Nanobody substitutions against a Gallaecimonas pentaromativorans response regulator

The target was a response regulator transcription factor from Gallaecimonas pentaromativorans: MSTPSLVAIVDDEAPIRAALNSLVRVLGYQAVEFDCAEAFLASAAYSHSQCQCLIVDVQMPGMSGLELLDKLKNEANPLPVIIISAHFESKTKQKPDGALCMLSKPFSAEQMIACLDEALSA

The starting nanobody, numbered sequentially along its chain, was: DVQLVESGGGLVQPGGSLRLSCAASESTSLSGSIAWYRQGPGEQRELVAVILSSDTTVYADSVKGRFTISRDNAKNMVYLLMSNLRPEDTAVYYCNRGIFGPWGQGTQVTVSS

All structures and effects reported here came from computational prediction, not measurement, and real binding may differ.

The first mutant, S53K in the binder's CDR2, was predicted to impair binding relative to the starting design. S53 had hydrogen-bonded to target E110 through both its backbone and its side chain. Although lysine can pair with glutamate, this mutant could not be placed reliably on the target, suggesting that a positive charge was no substitute for the short hydroxyl side chain.

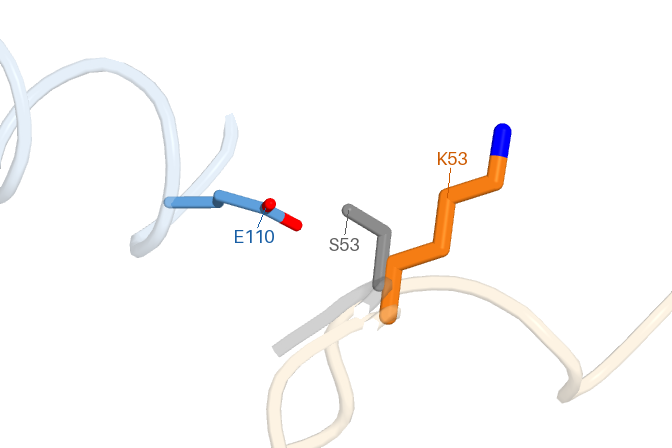
S53K is shown with target E110, with the old side chain in gray, the new one in orange and the target in blue. In every panel, a dashed line is a polar contact in that particular model; a bond that most other predictions lack is treated as absent in the text.

The neighboring substitution L52S was predicted to diminish binding. Binder L52 had rested against target E110, and the serine mutant had no dependable docked structure. Serine offers little nonpolar surface, so lost packing was a plausible cause.

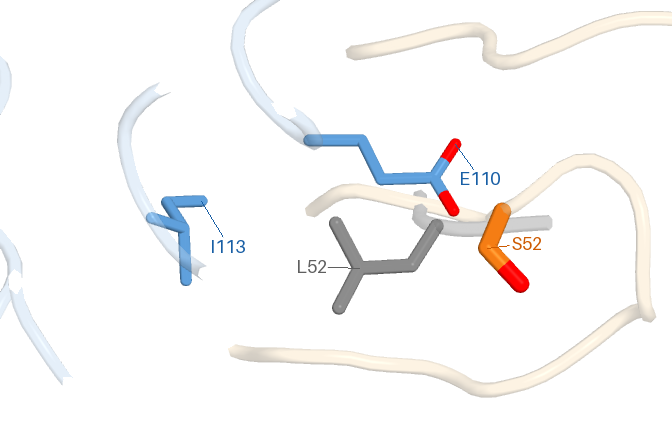
L52S is shown with target E110 and I113.

Together, V50A in CDR2 and R97Y in CDR3 were predicted to be damaging. Binder V50 had only grazed target A109 and I113, while R97 had shared a main-chain hydrogen bond with A109. The mutant's position was uncertain, and the effect of shrinking one side chain could not be separated from that of making the other aromatic.

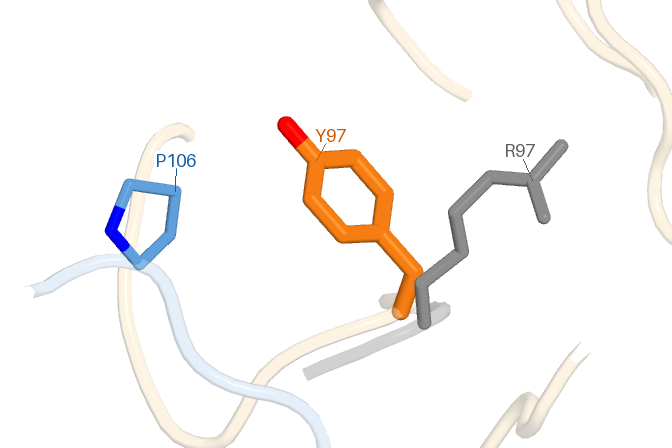
R97Y is shown with target P106.

With S53H, the prediction was for impaired binding. Histidine retained the backbone hydrogen bond to target E110 but lost the one made by the serine side chain. This pointed to the hydroxyl as a useful partner for the target carboxylate.

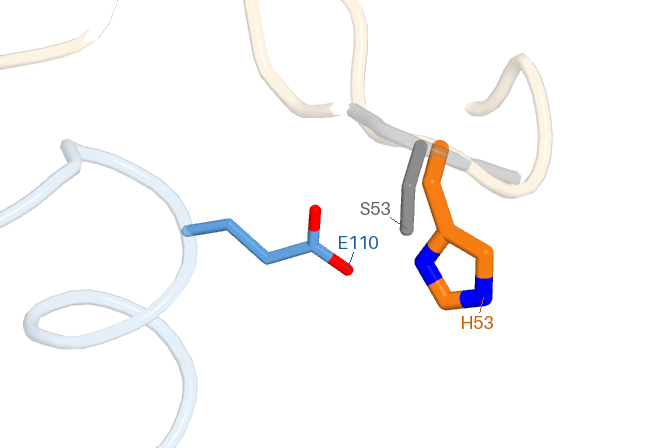
S53H is shown with target E110.

L52Y was predicted to be damaging. Where leucine had lain against target E110, no trustworthy contacts could be assigned to tyrosine. Since a smaller and a larger residue had both fared worse, the site appeared to favor the particular shape of leucine.

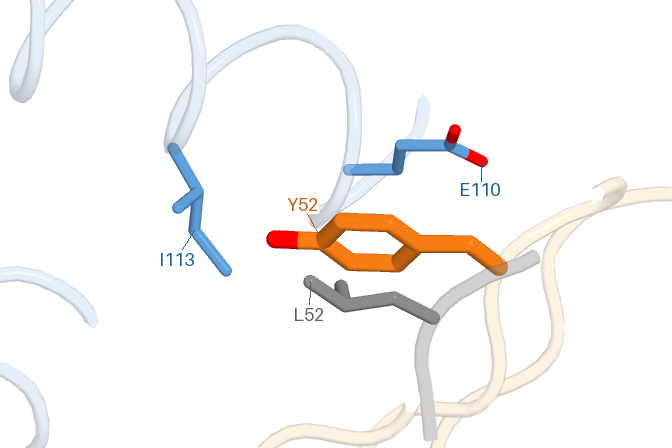
L52Y is shown with target E110 and I113.

Combining V50Y with S53R was predicted to diminish binding sharply, and no convincing complex emerged. The pair put a large ring where valine had brushed target A109 and I113, and removed the hydroxyl bonded to target E110. Crowding, the missing hydrogen bond or both may have been responsible.

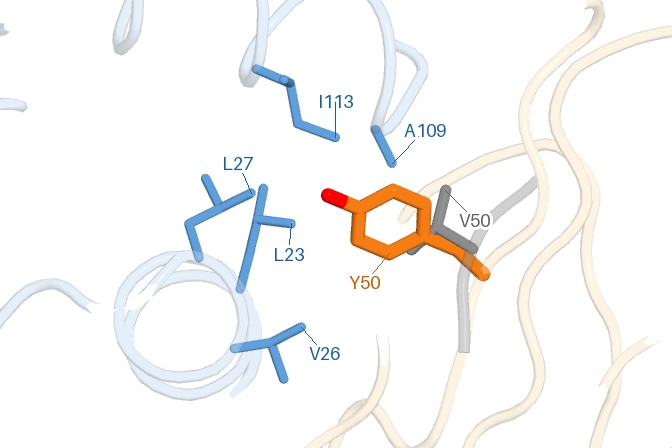
V50Y is shown with target L23, V26, L27, A109 and I113.

The CDR3 substitutions I99V and F100M were predicted to be tolerated, leaving binding about the same. Valine kept the isoleucine's contacts with target L20, F107 and A109 but no longer reached L23. Methionine, like phenylalanine, lay against target I16, K105 and F107. This largely nonpolar patch seemed to accept some variation among hydrophobic side chains, but the starting sequence remained the best design so far.

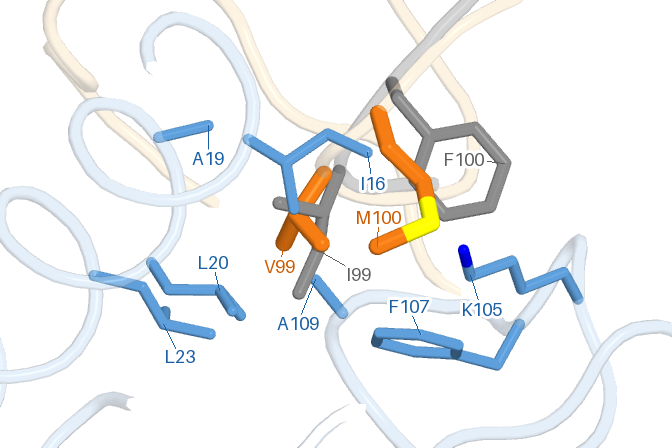
I99V and F100M are shown with target I16, A19, L20, L23, K105, F107 and A109.

A mutant carrying S33T in CDR1 and F100T was predicted to impair binding severely. Binder S33 had sat against target E110, and F100 against target I16, K105 and F107, but the new contacts could not be established. Threonine would cover less nonpolar surface than phenylalanine, although either substitution could have caused the decline.

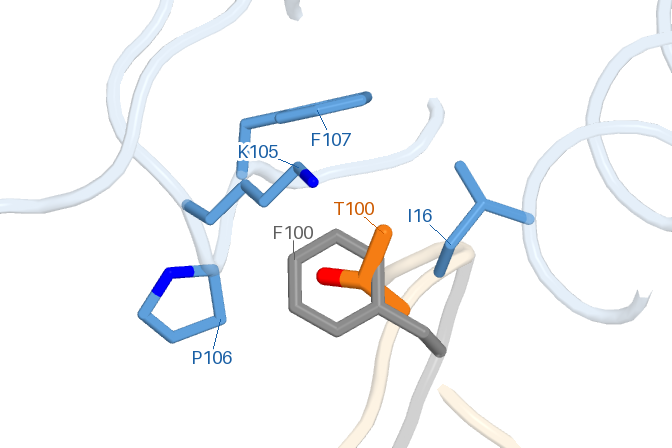
F100T is shown with target I16, K105, P106 and F107.

On its own, F100W was predicted to diminish binding. The mutant lacked a well-defined binding mode. The larger indole may have fitted poorly among target I16, K105 and F107, where phenylalanine and methionine had both been accommodated.

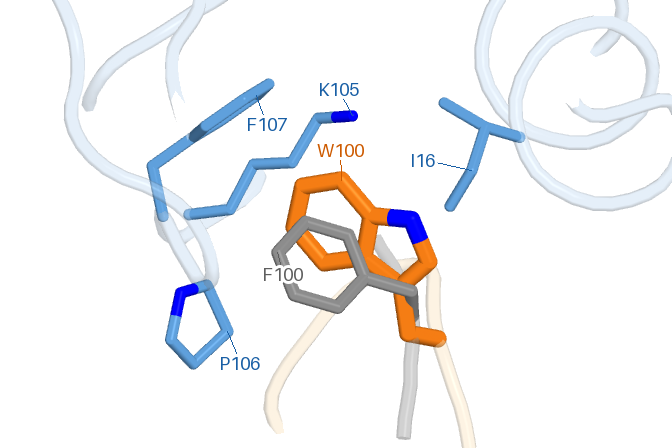
F100W is shown with target I16, K105, P106 and F107.

S33T alone was predicted to be highly damaging, so it could have accounted for the earlier decline alongside F100T. No reliable structure showed what became of the serine's contact with target E110. Threonine adds only a methyl group, which suggested little room for branching here.

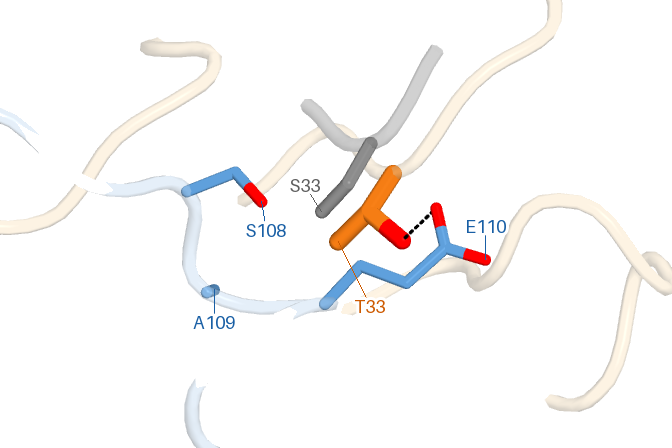
S33T is shown with target S108, A109 and E110.

At the same position, S33R was predicted to impair binding greatly. Arginine could in principle form a salt bridge with target E110, which serine had contacted, yet the mutant found no credible placement. Small size seemed to matter more than complementary charge.

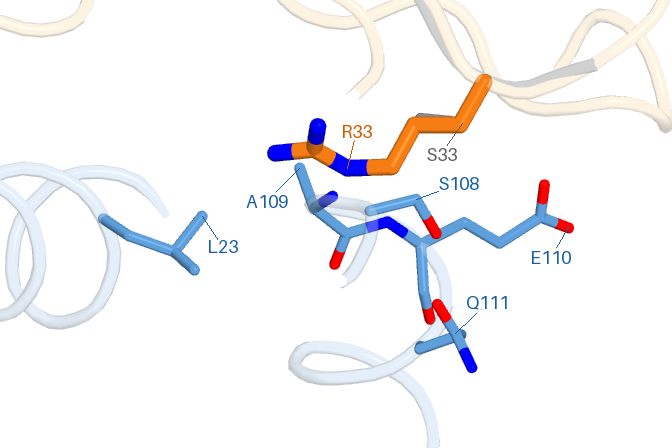
S33R, overlaid on the earlier design's pose, is shown with target L23, S108, A109, E110 and Q111.

For V50F, diminished binding was predicted. Valine had made only glancing contact with target A109 and I113, whereas phenylalanine pressed against target V26, L27 and I113. These added hydrophobic contacts did not explain the poorer result.

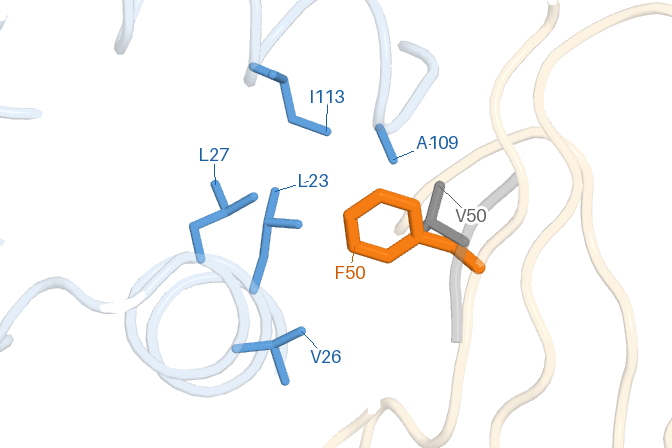
V50F is shown with target L23, V26, L27, A109 and I113.

The L52P mutant was predicted to impair binding. It gave up the leucine that had leaned on target E110, and its placement was unresolved. Proline also restricts the backbone and might have disturbed the adjacent binder S53.

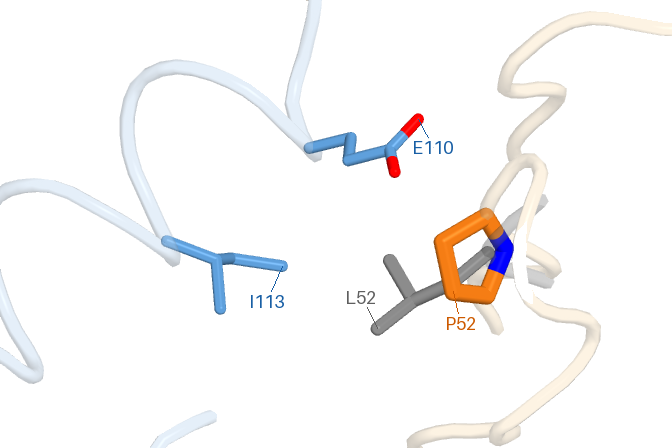
L52P is shown with target E110 and I113.

Pairing V58I in CDR2 with I99L in CDR3 was predicted to improve binding. The longer side chain at position 58 contacted target L27 instead of V26, while leucine at 99 kept target L23, F107 and A109 and relinquished L20. These conservative changes may have refined the fit against the target's nonpolar helical surface, though neither could be credited alone. Both were carried forward in the new best design so far.

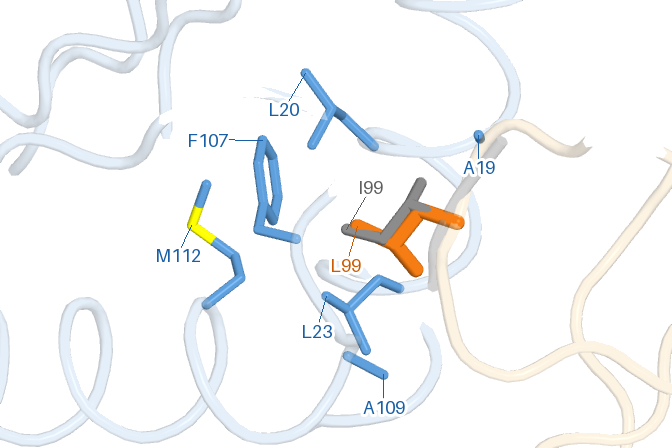
I99L is shown with target A19, L20, L23, F107, A109 and M112.

On that background, L52M with I58A was predicted to be damaging. Methionine preserved the contact with target E110 and added I113, but alanine lost target L27 and only skimmed V26. Reduced packing at position 58 was a plausible cause, although that substitution was not tested separately.

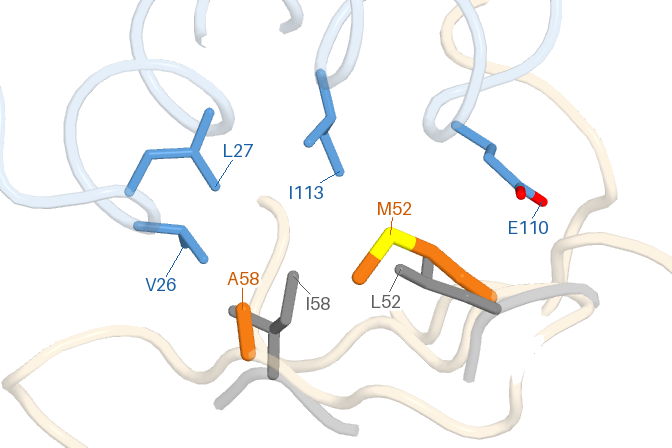
L52M and I58A are shown with target V26, L27, E110 and I113.

Introduced into the design carrying I58 and L99, S33T was predicted to diminish binding steeply. Threonine stayed against target E110, as serine had, and even formed a hydrogen bond to it. The contacts therefore did not account for the loss, but the preference for serine held in both backgrounds.

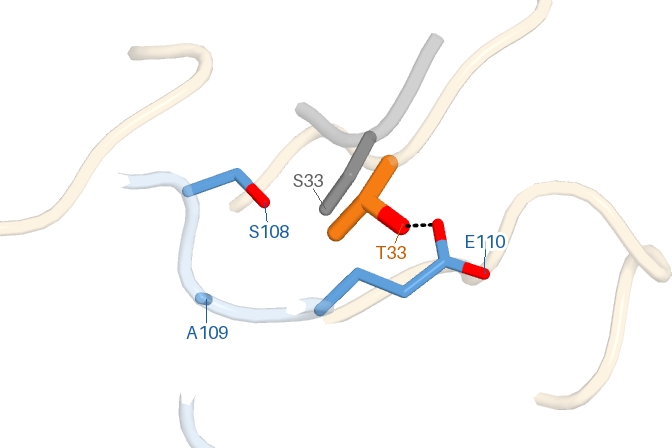
S33T is shown with target S108, A109 and E110.

The CDR3 substitution G98D was predicted to boost binding. Glycine had scarcely reached target F107, S108 and A109, whereas aspartate settled against target P106. Next to it, binder L99 gained a main-chain hydrogen bond with target F107 while losing its packing against F107 and A109. No salt bridge appeared, so the benefit may have come from the proline contact and a better alignment of the two backbones. G98D joined V58I and I99L in the best design so far.

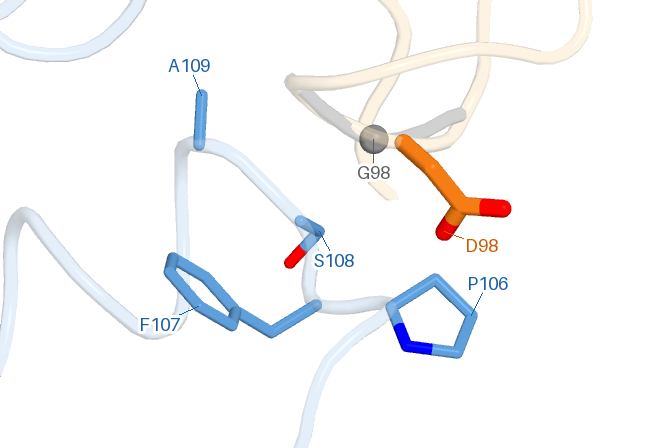
G98D is shown with target P106, F107, S108 and A109.

S33Y together with Y59L in CDR2 was predicted to be severely damaging. Where serine had contacted only target E110, tyrosine spread across L23, A109, E110 and I113 and made a backbone hydrogen bond to E110. Position 59 lost its faint contact with target V26. Elsewhere, binder I58 gained target V26, and binder L99 regained its packing with target F107 and A109. However, framework residue L47 lost its backbone hydrogen bond to target S22 and its contact with L23, and binder L52 came away from E110. The bulky ring may have displaced these interactions, although a contribution from Y59L could not be excluded.

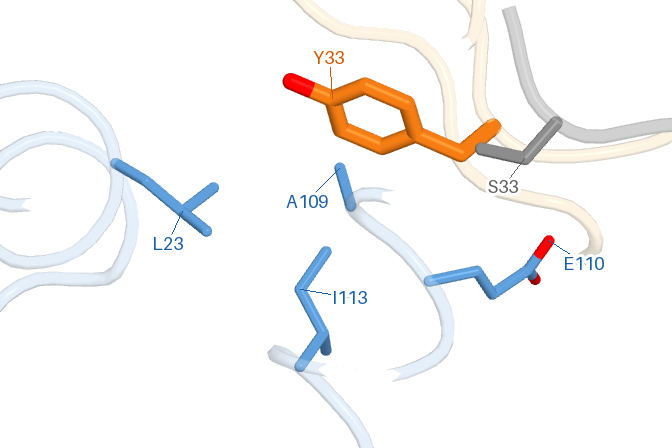
S33Y is shown with target L23, A109, E110 and I113.

The best design overall carried V58I, G98D and I99L. It was predicted to bind far better than the starting nanobody, with moderate confidence in the modelled interface.

Its sequence was: DVQLVESGGGLVQPGGSLRLSCAASESTSLSGSIAWYRQGPGEQRELVAVILSSDTTIYADSVKGRFTISRDNAKNMVYLLMSNLRPEDTAVYYCNRDLFGPWGQGTQVTVSS

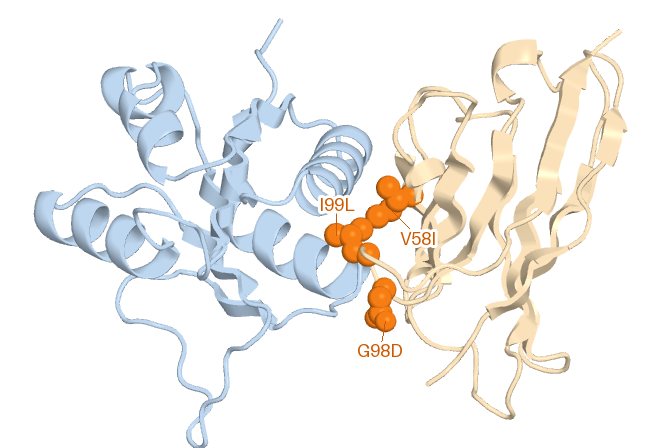
The final complex is shown with the target in pale blue, the binder in pale orange and the side chains that differ from the start as orange spheres.

Overall, the predictions favored hydrophobic binder side chains along the target surface running from I16 to L27. Binder L47 covered target L23 and V26 and made a backbone hydrogen bond to S22, binder I58 met target L27, and binder L99 met target L23. Binder F100 spanned target I16, A19, L20, K105 and F107, and methionine was tolerated there when paired with V99. Framework Q44 added a contact with target A18. Against the target loop, the favored arrangement placed binder D98 on P106 and bonded the L99 backbone to F107.

Around target E110, the predictions favored a small serine at binder position 33, leucine at 52 and a hydrogen-bonding serine at 53. They argued most strongly against enlarging position 33, and also against positive residues at 33 or 53, aromatic rings at 50 or 52, serine or proline at 52, and tryptophan at 100. Extra contacts from bulky side chains did not by themselves improve predicted binding.